Client: The target is a type I restriction enzyme R protein N-terminal domain-containing protein: MLFRNLANQNVNVPFIIKLLKQLRLPVTTSEFDIQYEIKRILDQNNVEYEKEKVLAPRNRVDFFIYTGDNTGIIIEVKKGKPNRNLVIDQLERYAQFESVLAVILVCDNRVKVPEKINGKTCVSIGLNRLWGVSL

The starting nanobody, numbered sequentially along its chain, is: QVQLQESGGGLVQPGGSLRLSCAASGSLEGFELLGWYRQDPGKGRELVALIFNQTTIGYAGSVKGRFTISRDNAKNTVYLEMSSLKPEDTAVYYCNADKNLLSPESTEFWGQGTQVTVSS

Co-folded model of the target and the binder:
């Protein structure tokens, strides 16, 4: 069922990344305000999501974007310079849920993550890079 | 650099159909993402449809099942076929092409827009 309709899903990972690419936030922006701006962009584009969705005890995600068929794309927001290994452990826990199709990490500075975790797409976005900073 | 020009907009009755075209001044094969946005007065631009890496297609929920995005690489053209049009589809429609979705620099190009008006 799901695989026959994959090409016709409402939103997908590229769709969400394209929306997030519109963010233009100062480096001093708090994590709360980053989440607020993500909410604003999702609302502006009529994307269905739940903020602070609990997948299981001690497994609450910042955003769960509904993709249909009881599945969704996770957005996790980190401010500052998080420990890479701890972040990856967190993403691995989320990727184990059958309801999770993909995980998007949003952070000030991009944190390198595997392209796949538990067979699921994993993408890391650095907010500083969205502001046109040269590599 | 690429220049994008939309065409095919106009006035149509509810339930009607339109085909929008977006002609590019150069090859679109080097672009990761081709898409259509629309702008409703009083709101920001809404992403309506996209093609990622030639094959992965996404739609806004409000248009799924009614709109179809496609591309013709030989003509360097992106299409938006709109059917079962509703008054709420009234907007200026913009073509967008993005070379590298995750680039730290903006790699987007925008068309000028074409008006679609759905009214009885």
């Amino acid at each position: 069922m799901l695989f026959r309709n994959l090409a016709n899903q409402n939103v997908n990972v590229p769709f969400i990344i394209k929306l997030l690419k519109q963010l233009r936030l100062p480096v001093t922006t708090s994590e709360f305000d980053i989440q607020y701006e993500i909410k604003r962009i999702l609302d502006q584009n009529n994307v269905e999501y739940e903020k602070e969705k609990v997948l299981a005890p001690r497994n609450r995600v910042d955003f769960f974007i509904y993709t249909g068929d009881n599945t969704g794309i996770i957005i996790e927001v980190k401010k500052g310079k998080p420990n890479r290994n701890l972040v990856i452990d967190q993403l691995e826990r989320y990727a184990q849920f059958e309801s999770v199709l993909a995980v998007i990490l949003v952070c000030d500075n991009r944190v390198k993550v595997p392209e796949k975790i538990n067979g699921k797409t994993c993408v890391s976005i650095g907010l500083n890079r969205l502001w046109g900073v040269s590599l | 650099q690429v220049q994008l020009q939309e065409s095919g907009g106009g006035l149509v009755q509810p339930g009607g159909s339109l085909r929008l075209s977006c002609a590019a001044s150069g090859s679109l094969e080097g672009f990761e993402l081709l898409g259509w946005y629309r702008q409703d007065p009083g709101k920001g631009r809404e992403l309506v449809a996209l093609i990622f890496n030639q094959t992965t297609i996404g739609y806004a929920g409000s248009v799924k099942g009614r709109f179809t995005i496609s591309r013709d690489n030989a003509k360097n053209t992106v299409y938006l076929e709109m059917s079962s049009l509703k008054p709420e589809d009234t907007a200026v429609y913009y073509c967008n092409a993005d070379k590298n979705l995750l680039s730290p620099e903006s790699t987007e190009f925008w068309g000028q827009g074409t008006q679609v008006t759905v009214s009885s």

Consultant: All structures and binding outcomes here are computed predictions, not laboratory measurements.

Client: What verdict would you give Thr56Ile for binding the target?

Consultant: Unfavourable; predicted binding drops sharply. The binder's Thr56, in CDR2, only grazes target Asn12, yet the mutant has no reliable pose. So light a contact doesn't explain the loss.

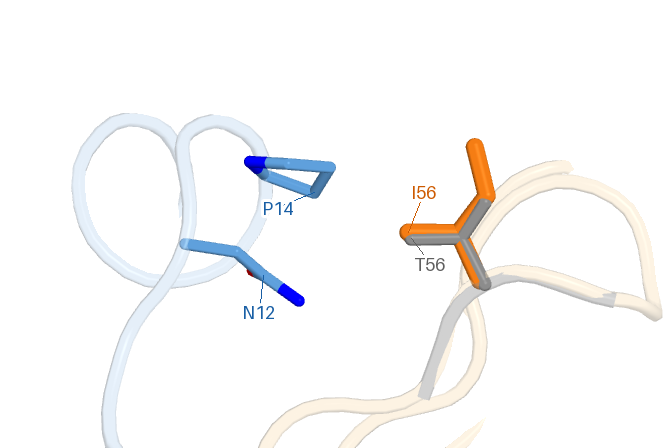
Thr56Ile overlaid on the earlier pose, with the old side chain gray, the new one orange and target Asn12 and Pro14 blue. In every panel, a dashed line is a polar contact in that particular model; some don't hold up in repeat predictions, and the text doesn't count them.

Client: Does Phe52Val strengthen the binder's hold?

Consultant: No, predicted binding gets much weaker. Phe52 in CDR2 rests against target Pro14, and with valine no convincing complex emerges. A short, branched side chain may fit poorly here.

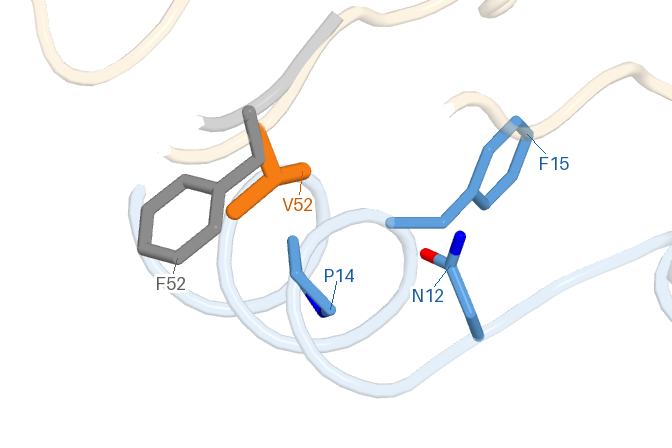
Phe52Val overlaid on the earlier pose, near target Asn12, Pro14 and Phe15.

Client: Would it bind better or worse after Leu33Val + Phe52Arg?

Consultant: Better, by prediction, so both changes carry forward. Val33 in CDR1 meets target Lys18 as leucine does, while Arg52 only brushes target Pro14. The aromatic ring thus seems dispensable, but these contacts don't explain the gain, and neither change can be credited alone.

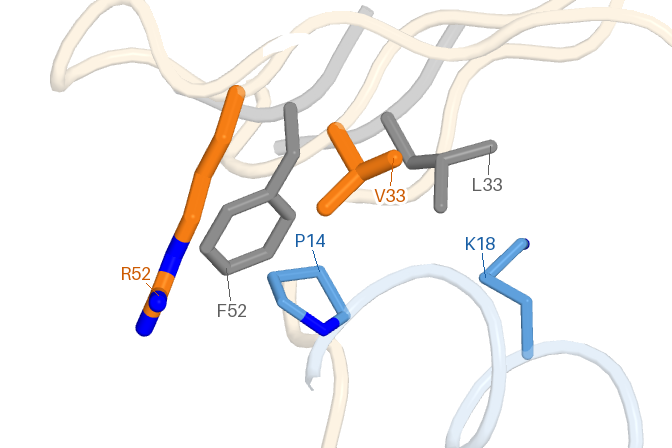
Leu33Val + Phe52Arg beside target Pro14 and Lys18.

Client: Leu50Ser would impair recognition of the target. True?

Consultant: True, predicted recognition is badly impaired. Leu50 in CDR2 nestles against target Pro14, Phe15 and Lys18, and the mutant cannot be placed reliably. Small, polar serine probably leaves that largely greasy patch uncovered.

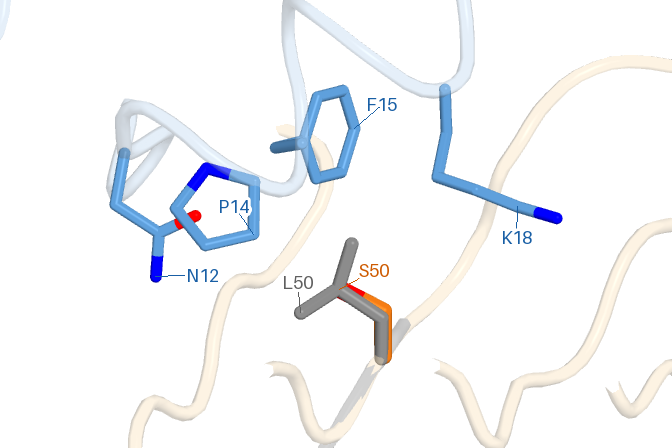
Leu50Ser overlaid on the earlier pose, near target Pro14, Phe15 and Lys18.

Client: What does Ile57Leu do to binding?

Consultant: It strengthens predicted binding and joins the best design so far. Leu57 in CDR2 keeps isoleucine's backbone hydrogen bond to target Asn12, adds a backbone-to-backbone bond with Asn10, and lies against Asn12 and Pro14. Branching farther from the backbone may allow a closer fit. The pose also shifts: framework Leu47 and Gly61 gain backbone bonds to target Gln22 and Asn45, while those from Arg45 to target Gln44 and Leu47 to target Asn45 disappear.

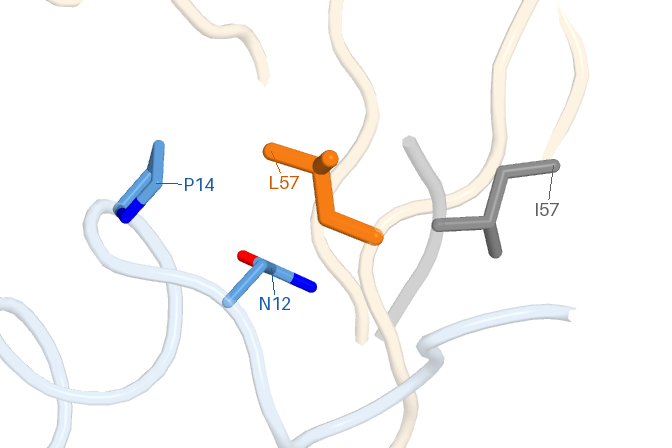
Ile57Leu near target Asn12 and Pro14, with the old binder overlaid on the new pose.

Client: Does Leu57Gly + Leu102Trp compromise binding relative to the best design so far?

Consultant: Yes, severely, the prediction says. Gly57 retains only the backbone bond to target Asn12, and the pose moves. Trp102 in CDR3 presses on target Ile17 and Val123, which leucine only skims. Losing Leu57 plausibly outweighs that, though this mutant doesn't separate the changes.

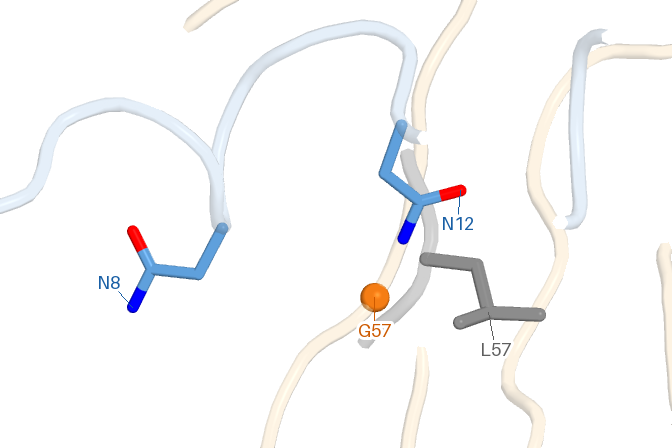
Leu57Gly near target Asn8 and Asn12, with the old binder overlaid on the new pose.

Client: What is your verdict on Leu57Met?

Consultant: Unfavourable; modelled binding falls steeply. Methionine keeps the backbone bond to target Asn12 but loses the packing on Asn12 and Pro14. In the shifted pose, the backbone pairing with target Asn10 passes to binder Tyr59. Hydrophobicity alone apparently cannot replace leucine's shape.

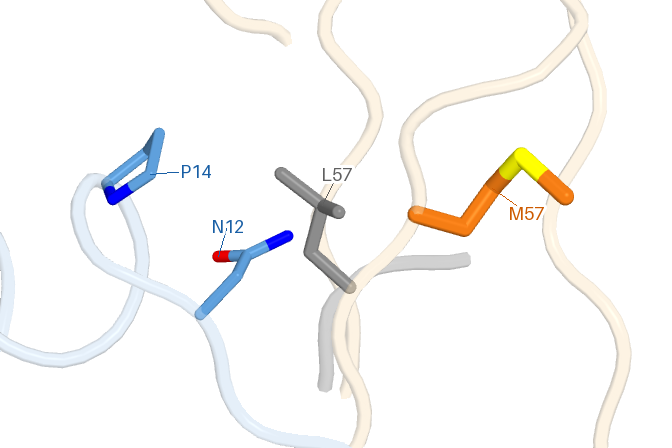
Leu57Met beside target Asn12 and Pro14.

Client: Does Leu57Ala strengthen the hold on the target?

Consultant: No, expect far weaker binding. Again the pose moves and position 57 keeps only its bond to target Asn12. A methyl group is probably too short to cover target Pro14.

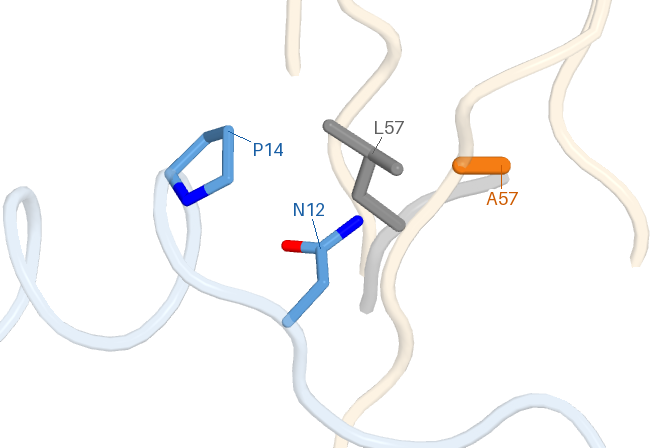
Leu57Ala beside target Asn12 and Pro14.

Client: Would binding be better or worse after Gly58Trp?

Consultant: Worse, going by the prediction. Gly58 in CDR2 lightly contacts target Gln9, Asn10 and Phe15, whereas tryptophan leans on Gln9, Val11 and Phe15. But the binder shifts, separating Leu50 from target Pro14 and breaking Leu57's pairing with target Asn10. The added bulk seems to displace more useful contacts.

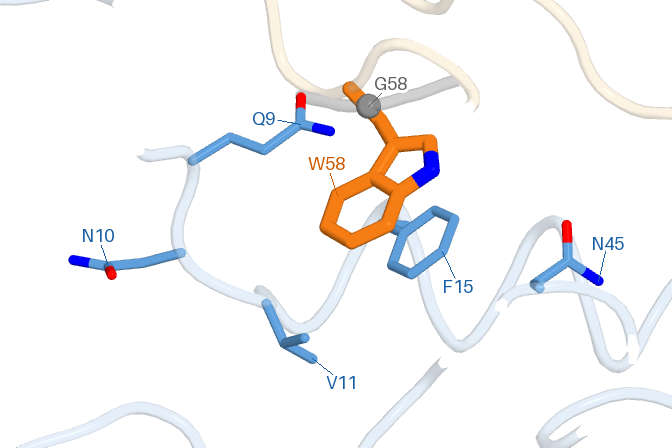
Gly58Trp among target Gln9, Asn10, Val11 and Phe15.

Client: Leu50Gly + Tyr59Arg would impair recognition. True?

Consultant: True, and the predicted loss is large. Leu50 covers target Pro14, Phe15 and Lys18, and Tyr59 in CDR2 has a backbone bond to target Asn10; the mutant finds no dependable pose. Stripping away Leu50's side chain could suffice, as Leu50Ser suggests, but arginine's share is unknown.

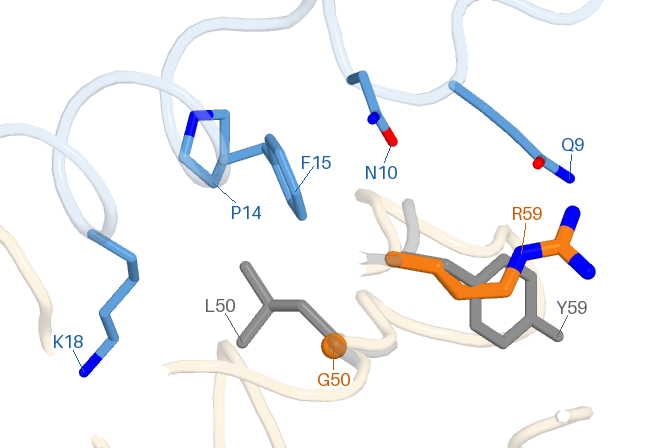
Leu50Gly + Tyr59Arg overlaid on the earlier pose, near target Asn10, Pro14, Phe15 and Lys18.

Client: What does Leu57Ile + Ser103Ala do?

Consultant: It weakens predicted binding. Restoring isoleucine shifts the pose, giving up the pairing with target Asn10 and the packing on Asn12 and Pro14. Position 103 in CDR3 has no consistent target contact with either side chain, so position 57 is the likelier cause.

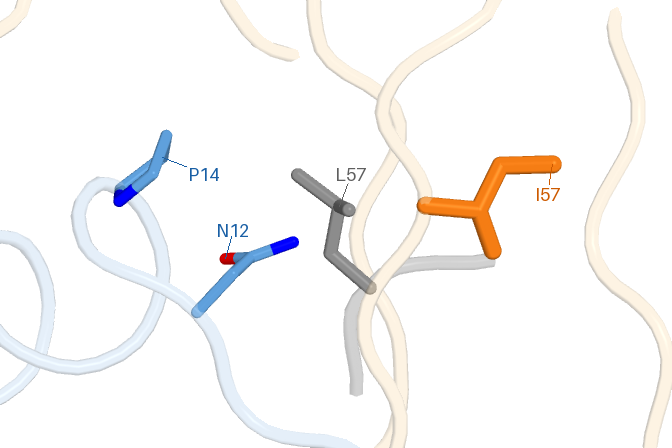
Leu57Ile beside target Asn12 and Pro14.

Client: Does Gly58Ser compromise binding?

Consultant: Yes, predicted binding suffers greatly. Glycine sits lightly against target Gln9, Asn10 and Phe15, and serine yields no trustworthy pose. With tryptophan also losing, this position may need glycine's small size or backbone freedom, though the contacts don't explain why serine fares worse.

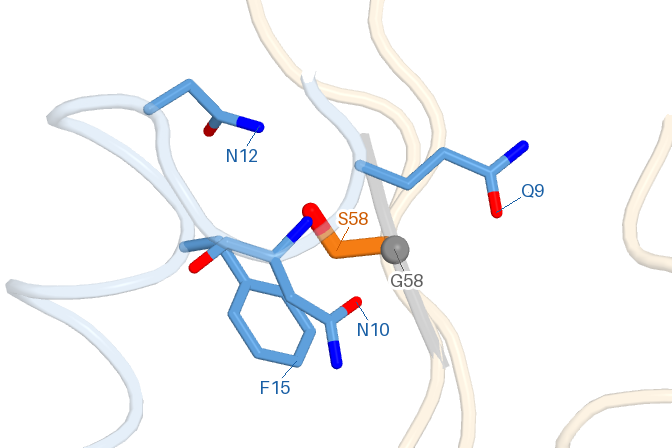
Gly58Ser overlaid on the earlier pose, near target Gln9, Asn10 and Phe15.

Client: How would you judge Val33Leu + Leu50Phe?

Consultant: Unfavourable; computed binding goes far down. Val33 just grazes target Pro14 and Lys18, while Leu50 fits against both and Phe15; the mutant's placement is uncertain. Since the starting design accommodates Leu33, I suspect the rigid phenylalanine ring, or crowding between two enlarged side chains.

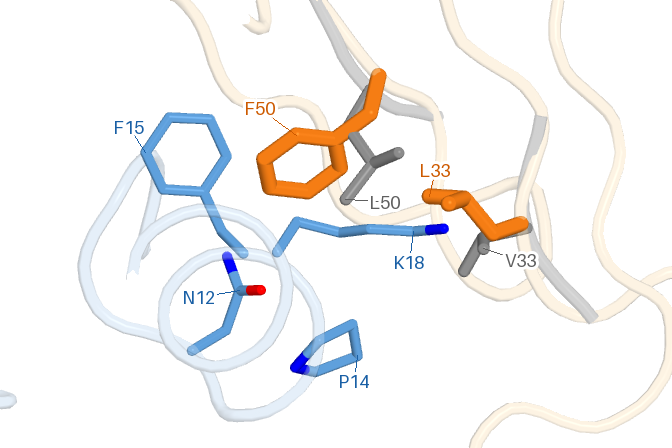
Val33Leu + Leu50Phe overlaid on the earlier pose, near target Pro14, Phe15 and Lys18.

Client: Does Pro104Gln strengthen the binder's grip?

Consultant: No, predicted binding stays roughly where it is. Pro104 in CDR3 rests on target Arg110. Glutamine also reaches target Arg129, and binder Leu102 settles against target Val123. These extra contacts seem to add little, and proline stays.

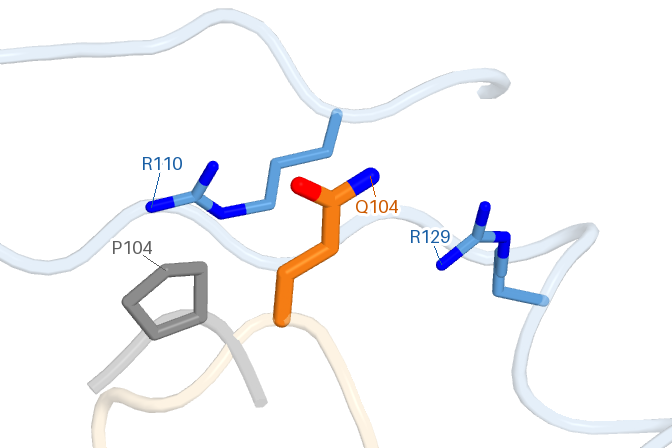
Pro104Gln beside target Arg110 and Arg129.

Client: Better or worse after Leu57Arg + Tyr59Ser?

Consultant: Much worse, as modelled. Both original residues hydrogen-bond to target Asn10, and Leu57 also covers target Asn12 and Pro14. The mutant has no credible pose. Long, charged arginine probably suits leucine's niche poorly, although losing tyrosine may matter too.

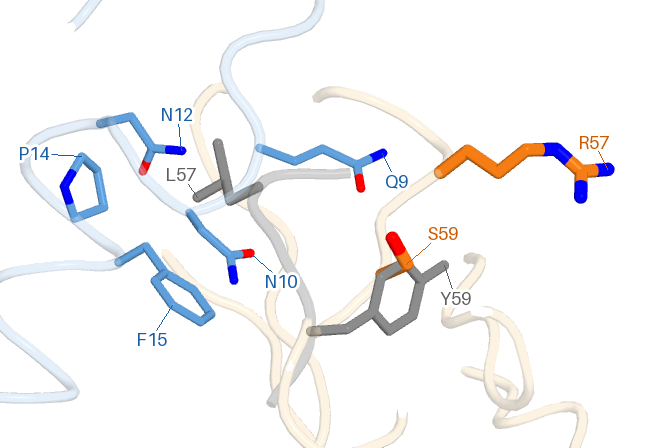
Leu57Arg + Tyr59Ser overlaid on the earlier pose, near target Asn10, Asn12 and Pro14.

Client: Leu101Phe + Leu102Phe would impair recognition. True?

Consultant: True, recognition is expected to suffer badly. In CDR3, Leu101 sits against Pro14, Ile17 and Lys18 on the target's helix, while Leu102 skims target Val13, Ile17, Thr121 and Val123. The mutant cannot be positioned with confidence. The rings may be too bulky, but neither can be blamed separately.

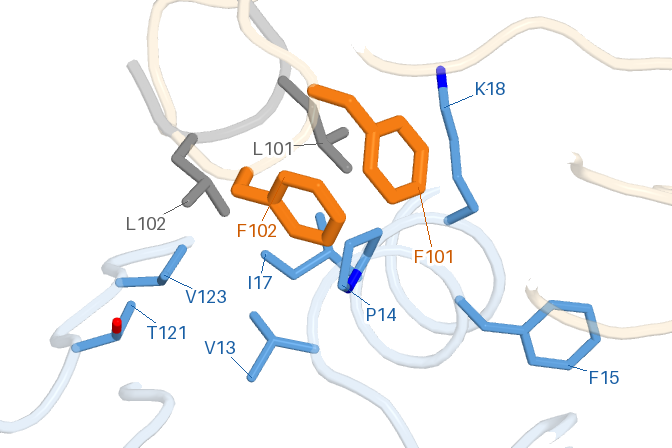
Leu101Phe + Leu102Phe overlaid on the earlier pose, near target Pro14, Ile17, Lys18 and Val123.

Client: Which design comes out best overall?

Consultant: Leu33Val + Phe52Arg + Ile57Leu, which has a confidently modelled interface and far better predicted binding than the start: QVQLQESGGGLVQPGGSLRLSCAASGSLEGFEVLGWYRQDPGKGRELVALIRNQTTLGYAGSVKGRFTISRDNAKNTVYLEMSSLKPEDTAVYYCNADKNLLSPESTEFWGQGTQVTVSS

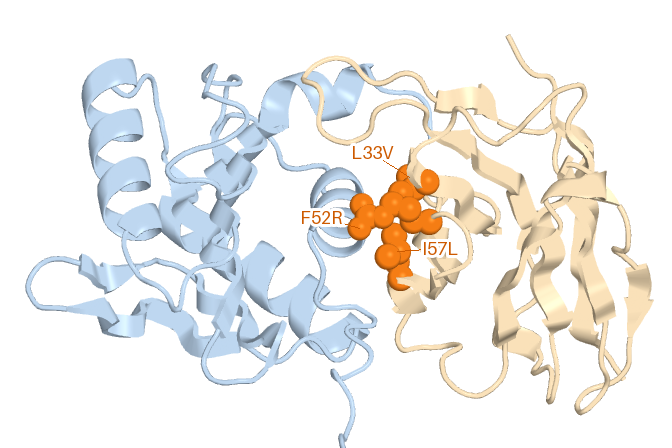
The final complex, with the target pale blue, the binder pale orange and the Leu33Val, Phe52Arg and Ile57Leu side chains as orange spheres.

Client: So what does this target want from a binder?

Consultant: The predictions favor leucines at binder positions 50, 57 and 101, gathered around target Pro14 and its neighbours Asn12, Phe15, Ile17 and Lys18. Backbone hydrogen bonds tie binder Leu57 and Tyr59 to the target loop carrying Asn10, while the binder's acidic Asp98 and Glu108 form salt bridges with target Lys18. Framework Leu47 covers target Phe15, and framework Arg45 and Trp110 meet target Leu135, though no mutant tests these acidic or framework positions.

They also favor glycine at binder position 58, and Val33 with Arg52 as a pair. They disfavor shrinking Leu50, replacing Leu57 even with a similar hydrophobic residue, and the combinations that put aromatic rings at 50, 101 or 102. A close fit around target Pro14 appears to matter more than extra contacts elsewhere.